The target is the bacterial addiction module toxin RelE.

Target sequence: MDWRVVYFREASGRSPVETFIDGLAIEEKVEITVGIDMLRSHGISLGRPWVAPLGKGLWELRIRSRRQLRILYFLHTEKTFVLLHGFVKKTREVPQSEIQIAARRMKQYLGR

Starting nanobody, numbered sequentially like the target: DVQLVESGGGLVQPGGSLRLSCAASGRTSSILAMGWFRQAPGKAREFVVAIIGGYIYNDAVSLEGRFTISRDNAKNTVYLQINSLRPEDTAVYYCASSTRYVGRGIKEWSEYGYWGQGTLVTVSS

Structure prediction before any mutation:
Amino acid sequence: MDWRVVYFREASGRSPVETFIDGLAIEEKVEITVGIDMLRSHGISLGRPWVAPLGKGLWELRIRSRRQLRILYFLHTEKTFVLLHGFVKKTREVPQSEIQIAARRMKQYLGR
Amino acid sequence: DVQLVESGGGLVQPGGSLRLSCAASGRTSSILAMGWFRQAPGKAREFVVAIIGGYIYNDAVSLEGRFTISRDNAKNTVYLQINSLRPEDTAVYYCASSTRYVGRGIKEWSEYGYWGQGTLVTVSS
């Protein structure tokens, strides 16, 4: 059973997560690709250490490479994960500013 | 761009073995995934096996370990070792590579942007 992974896109068609991935070193691109494939393959059964909840329907996908990479996402209807925001985590906790970006994009996606 | 050249196909008897090779050239440092697909006459293109970094992806149920991928980074070459060949393995085998993240999944042929010409494997008595 395959889950769907969809990238959030701005009105221009640009995906912030694709842009984030495009800027990574090749080793980081490899590891993040594997992480996204784990999400696609396992869906909601994917657990720690790969994912953790952030509250209010938001989740983080954790990719440990040269740096600590995060993709923030949510589960939409019909077995679809929507990837909202990617960033390099430099602190012990996910900064509220990153969560706010993802929350705004989730609201935009749902109000379409 | 990336260029892929397969070799090693041929005619073999059931129970035999073959080793297919795929040499990559061009912008090989941008390759994220390399894999093997096959297509029998009148059939859809079928995923066989792929490698991303150190991770190997196969359809273990249908292939039961008879297909093994390996990589020689110094030669920018991947190999497909096919053991215990059966008549239903008869197909054109294609090497493919992707230089971008695999959105629809590693097993989806549409996620691979670069393809070799294919090498024919025929298994017959």

All structures and binding effects here come from computation, not measurement.

With binder mutations Val102 to Pro and Arg104 to Asn, predicted affinity decreases relative to the starting sequence. Both original CDR3 residues only graze the target, Val102 at Thr33 and Arg40, and Arg104 at Arg40. The variant cannot be placed reliably, so its contacts offer no explanation.

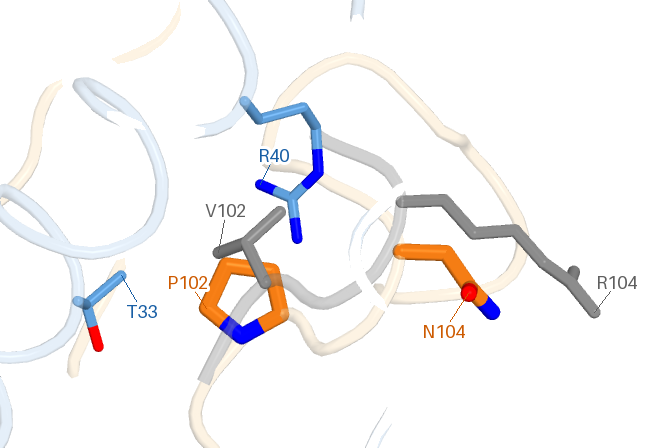
Val102 to Pro and Arg104 to Asn near target Thr33 and Arg40, with old side chains gray, new ones orange and target residues blue. Here and below, any dashes link polar atoms that lie close in one sampled model; only those that persist from model to model count as bonds in the text.

The Tyr101 to Phe, Val102 to Pro variant is predicted to bind far better and becomes the parent sequence. Binder Tyr101 lay against target Tyr7, Glu18 and Ile21, hydrogen bonding to Glu18. Phe gives up Glu18 but reaches Thr33 and Ile36, a largely nonpolar patch that plausibly suits a ring without a hydroxyl. Pro102 settles onto target Thr33, and the Gly103 backbone gains a hydrogen bond to target Tyr7. The credit belongs to the pair.

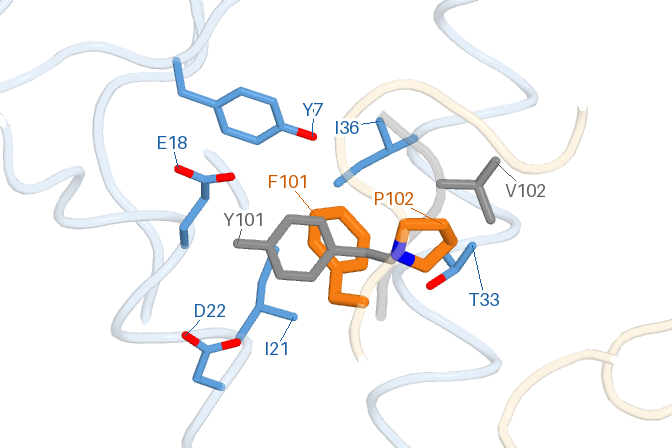
Tyr101 to Phe and Val102 to Pro, with target Tyr7, Glu18, Ile21, Thr33 and Ile36.

For Leu32 to Tyr with Arg104 to Lys, modelled affinity is far lower than the parent sequence's. Leu32, in CDR1, rested on target Lys29 and Val30, while Arg104 was peripheral. Tyrosine may be too bulky against that helix, but with no dependable model of the complex, this is a guess.

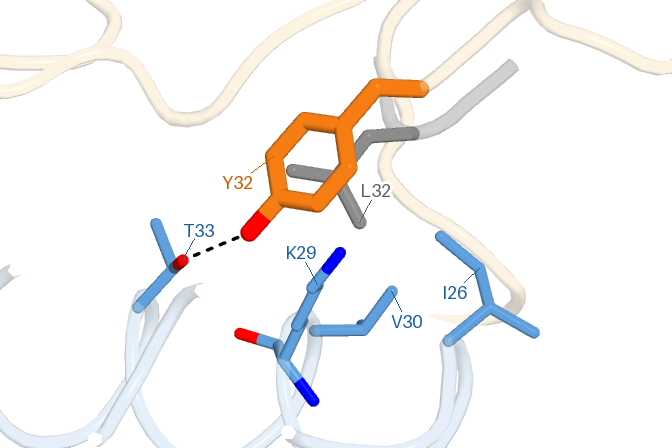
Leu32 to Tyr beside target Ile26, Lys29, Val30 and Thr33.

Mutate Ile31 to Val, and predicted binding holds about steady. Either side chain merely brushes target Ile26, so trimming a carbon from this CDR1 position probably removes little of use. The parent sequence keeps Ile.

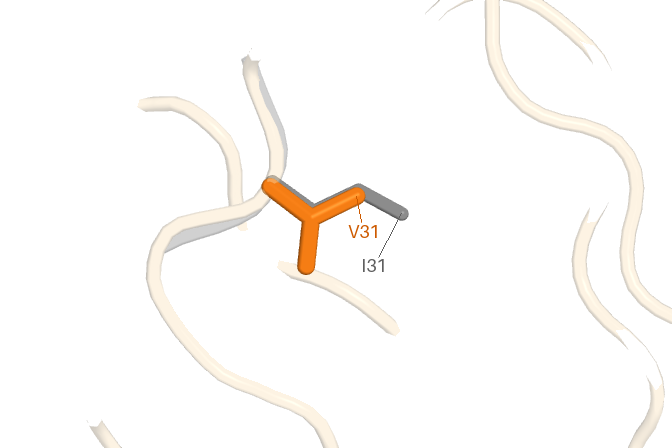
Ile31 to Val, with no target residue close enough to draw.

The variant carrying Gly103 to Thr and Arg104 to Gly is computed to be a much weaker binder than the parent sequence. Thr103 meets target Tyr7 and hydrogen bonds to Glu18, and both new residues make backbone bonds to target Arg40. However, the backbone bond to Tyr7 disappears, and binder Leu32 leaves target Lys29 and Val30. Those losses may outweigh the new polar contacts.

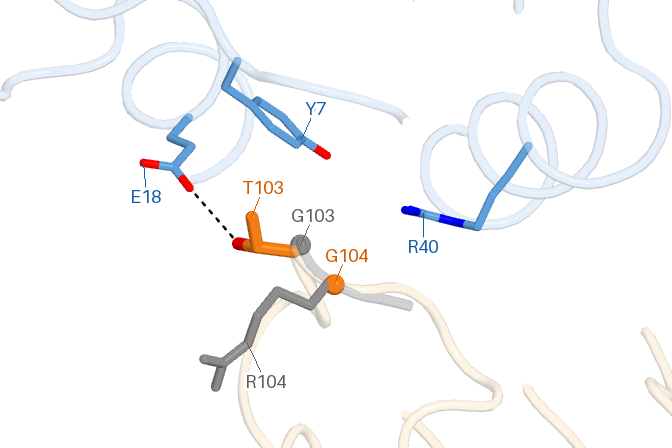
Gly103 to Thr and Arg104 to Gly, with target Tyr7, Glu18 and Arg40.

Following Tyr57 to Val and Arg104 to Asn, predicted affinity increases, and both mutations are carried forward. In CDR2, Tyr57 pressed against target Asp37, which Val hardly reaches, while binder Ile52 gains contact with target Val34. Removing the ring may let CDR2 sit closer. Asn104 stays peripheral but removes a positive charge near target Arg40. Either could help, and Pro102 and Asn104 evidently can coexist in this background.

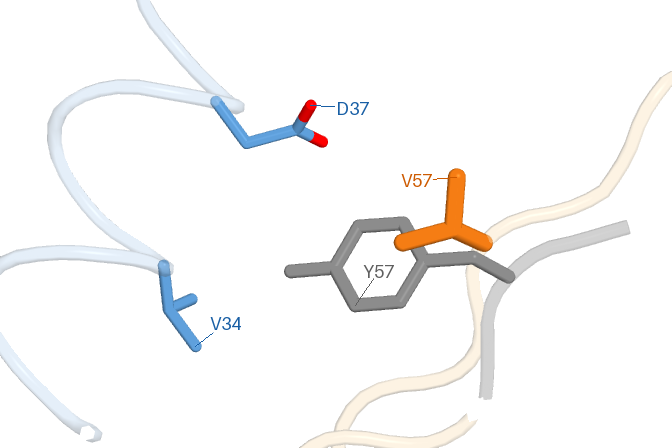
Tyr57 to Val near target Val34 and Asp37.

The Ile106 to Phe variant is expected to bind far worse than the new parent sequence. Both CDR3 side chains contact target Thr33 and Asp37, and binder Phe101 even adds target Glu18. The contacts don't explain the drop, though a rigid ring may fit this spot poorly.

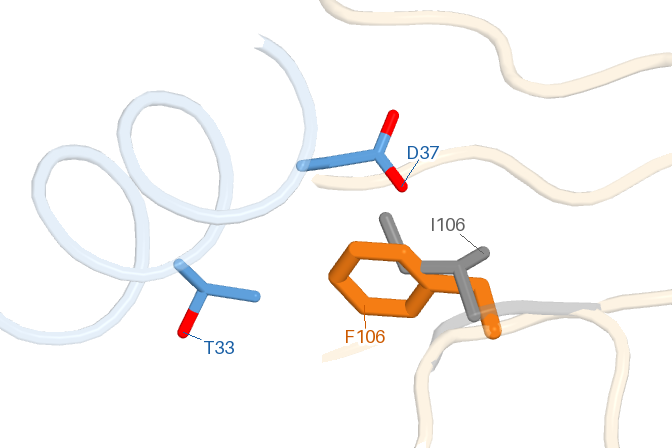
Ile106 to Phe against target Thr33 and Asp37.

With Ser29 to Leu and Phe101 to Tyr, modelled affinity is lower. Binder position 29 only skims target Ile26 either way. Tyr101 retains Phe's contacts and adds a hydrogen bond to target Tyr7. A partly buried hydroxyl may cost more than that bond repays, which fits the earlier gain with Phe, although Leu29 could also be responsible.

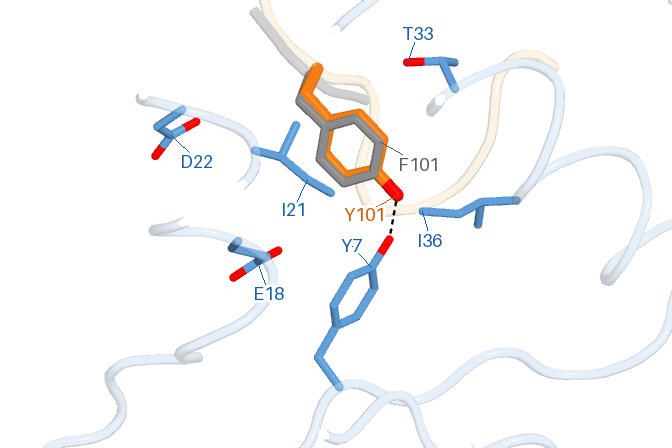
Phe101 to Tyr among target Tyr7, Glu18, Ile21, Thr33 and Ile36.

Mutate Pro102 to Ser and Gly105 to Thr, and predicted binding worsens sharply. Ser102 abandons target Thr33, while Thr105 leans on target Arg40, which Gly only approached. Binder Arg100 forms salt bridges with target Glu18 and Asp22, but Phe101 loses target Tyr7 and Ile21, and Ile52 loses target Val30. The loop seems to rearrange, trading hydrophobic packing for charge pairs that don't compensate.

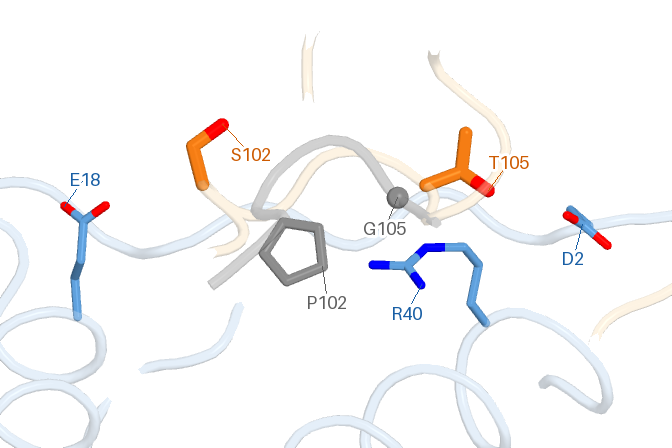
Pro102 to Ser and Gly105 to Thr, with the old binder laid onto the new pose near target Asp2, Glu18 and Arg40.

The Gly103 to Pro variant is computed to be the stronger binder and replaces the parent sequence. Proline preserves the backbone hydrogen bonds to target Tyr7 and Arg40, and its ring adds packing against Tyr7 and Glu18. It also restricts a backbone that glycine left flexible, so the loop may pay less to adopt its bound shape.

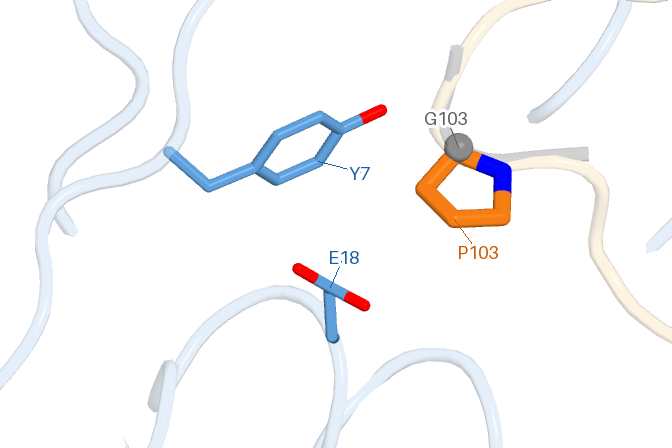
Gly103 to Pro beside target Tyr7 and Glu18.

After Ile31 to Phe and Gly105 to Glu, predicted affinity falls steeply. The original residues were only lightly in touch with target Ile26 and Arg40, respectively. Glu might seem a natural partner for Arg40, but the variant has no trustworthy placement. Binder position 105 may need glycine's small size or flexibility, though Phe31 confounds the test.

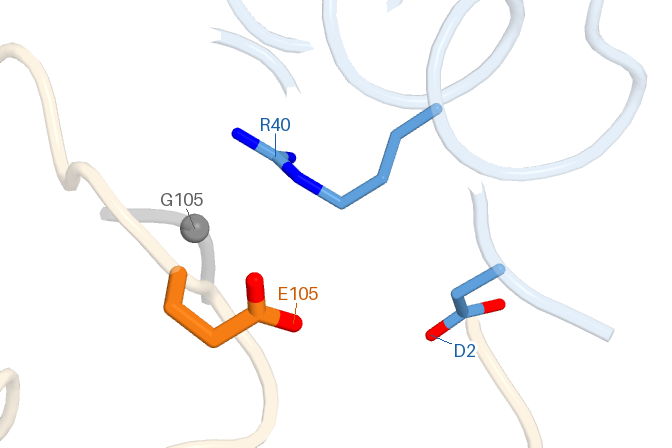
Gly105 to Glu near target Asp2 and Arg40.

The Ile31 to Arg, Tyr55 to Lys variant is predicted to bind far worse. In CDR2, Tyr55 covered target Val34, Asp37 and Met38 and hydrogen bonded to Asp37. Lys instead forms a salt bridge with target Glu31, while Arg31 lies against target Ile26. The binder shifts, pulling its Ile52 off target Thr33 and Val34, which suggests that Tyr55 helps hold it in register.

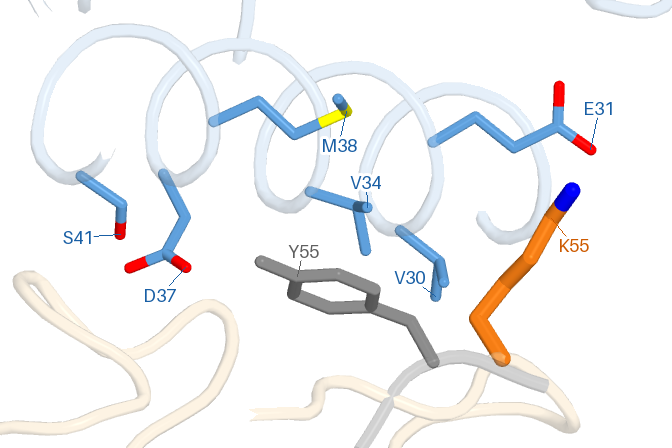
Tyr55 to Lys, with target Val30, Glu31, Val34, Asp37 and Met38.

For Ile52 to Ser with Pro102 to Gln, modelled affinity is lower. Binder Ile52 spanned target Val30, Thr33 and Val34, whereas Ser scarcely reaches Val30. Gln102 finds no consistent partner in place of Pro's contact with target Thr33. Both mutations put polar groups where nonpolar ones met the helix, so either could be costly.

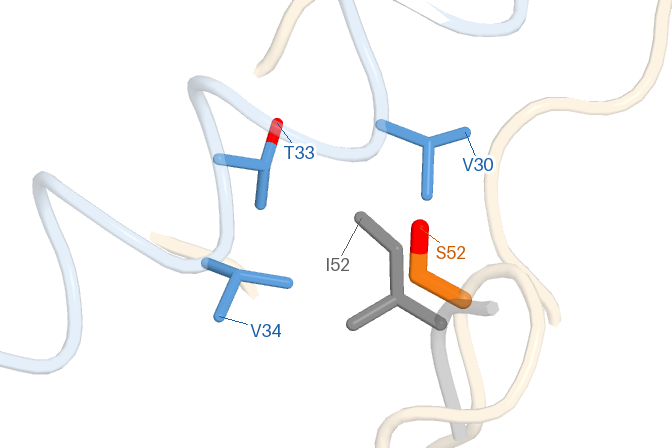
Ile52 to Ser facing target Val30, Thr33 and Val34.

Mutate Val57 to His and Pro103 to Trp, and predicted binding worsens. His57 hydrogen bonds to target Asp37, and Trp103 extends to target Ile21 and Asp22. Yet the backbone bond to target Tyr7 is lost, as is binder Phe101's contact with it. The large indole may be displacing its neighbor.

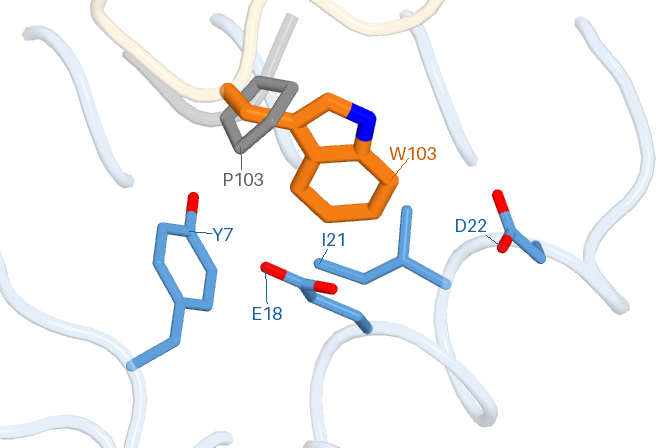
Pro103 to Trp with target Tyr7, Glu18, Ile21 and Asp22.

The Ile52 to Ala variant is computed to be neither stronger nor weaker, so Ile stays. Ala has only faint contact with target Val30 and Val34, but binder Leu32 picks up target Thr33, perhaps compensating. Since bulk seems dispensable here, the loss with Ser52 and Gln102 more likely reflects serine's polarity or the missing proline.

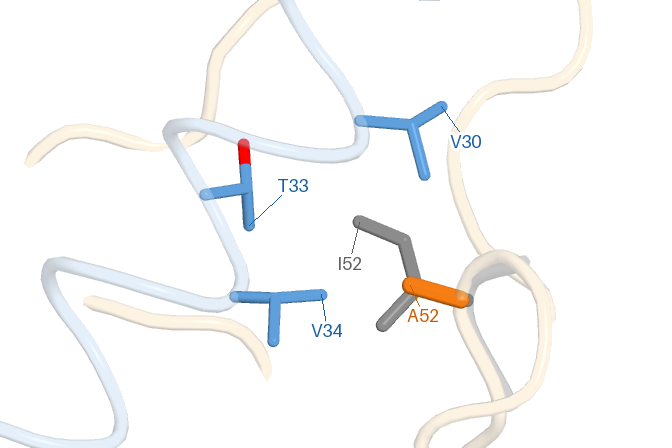
Ile52 to Ala facing target Val30, Thr33 and Val34.

With Tyr55 to Trp and Pro103 to Met, predicted affinity decreases. Met103 reproduces proline's contacts, though not its rigidity. Trp55 holds only target Val34, giving up Met38 and the hydrogen bond to Asp37. That points toward binder position 55, where an aromatic ring alone may not suffice, but neither mutation is isolated.

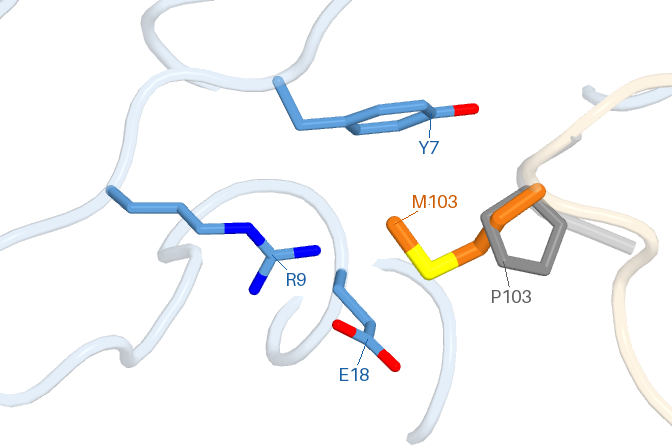
Pro103 to Met near target Tyr7, Arg9 and Glu18.

The Leu32 to Ile variant is expected to bind about as well as the parent sequence, which keeps Leu. Ile maintains contact with target Ile26, Lys29 and Val30 and adds Thr33. This patch apparently accepts either medium-sized aliphatic side chain.

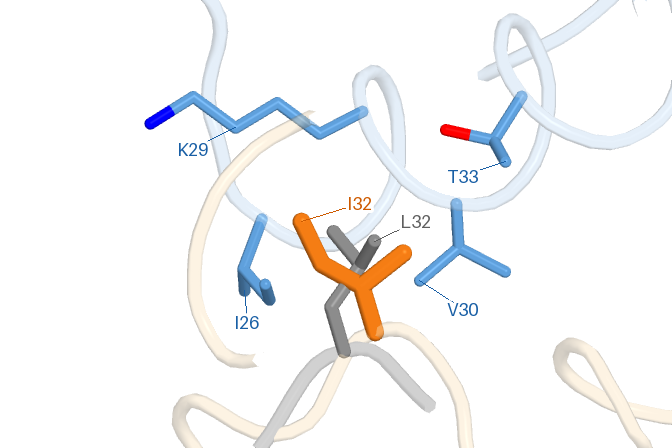
Leu32 to Ile against target Ile26, Lys29, Val30 and Thr33.

For Tyr55 to Ser with Gly105 to Ser, modelled affinity is far lower. No reliable arrangement emerges, so the new contacts are unknown. Serine is probably too short to replace Tyr55 across target Val34, Asp37 and Met38, and losing binder Gly105 may add to the damage.

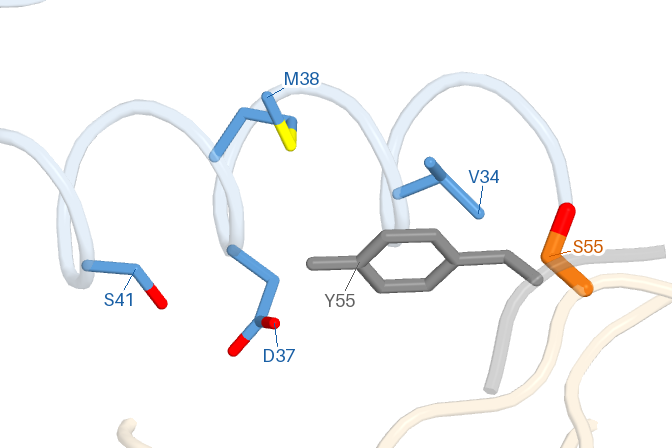
Tyr55 to Ser near target Val34, Asp37, Met38 and Ser41.

Mutate Val57 to Tyr and Pro103 to Val, and predicted binding worsens greatly. Tyr57 regains contact with target Asp37, but binder Tyr55 loses that residue, hydrogen bond included, and Ile52 leaves target Val34. The tyrosines may compete for space. Val103 still touches target Tyr7 and Glu18 but lacks the backbone bond to Tyr7, another possible cost.

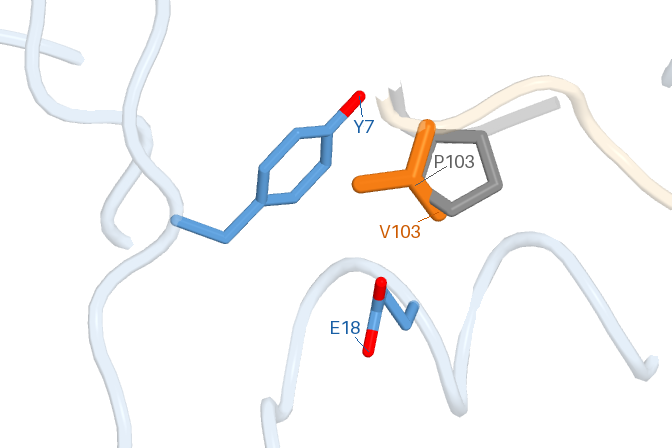
Pro103 to Val beside target Tyr7 and Glu18.

The best design overall combines Tyr57 to Val, Tyr101 to Phe, Val102 to Pro, Gly103 to Pro and Arg104 to Asn. It has a confidently modelled interface and is predicted to bind far better than the starting nanobody.

Final sequence: DVQLVESGGGLVQPGGSLRLSCAASGRTSSILAMGWFRQAPGKAREFVVAIIGGYIVNDAVSLEGRFTISRDNAKNTVYLQINSLRPEDTAVYYCASSTRFPPNGIKEWSEYGYWGQGTLVTVSS

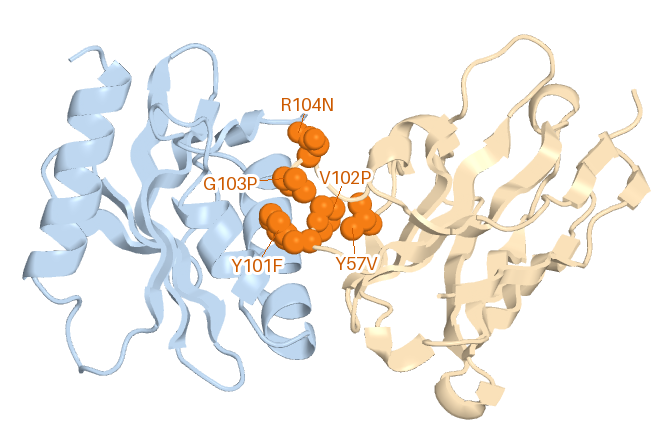
The final complex, with the target pale blue, the binder pale orange and side chains that differ from the start as orange spheres.

For RelE, the predictions favor a stiff, largely nonpolar CDR3 stretch. Phe101 fills the patch formed by target Tyr7, Ile21, Thr33 and Ile36, Pro102 rests on target Thr33, and Pro103 packs against target Tyr7 and Glu18 while its backbone bonds to Tyr7 and Arg40. Along the target helix, they favor Leu or Ile at binder position 32, Ile or Ala at 52, and Tyr at 55 to cover target Val34 and Met38 and bond to Asp37. Val57 and Asn104 are favored as a pair.

Avoid Phe at binder position 106, and be wary of rings at 57 or of replacing Tyr55, Gly105 or either proline, although those replacements were only tried alongside other mutations. In these models, extra salt bridges and hydrogen bonds do not make up for disturbing the central packing.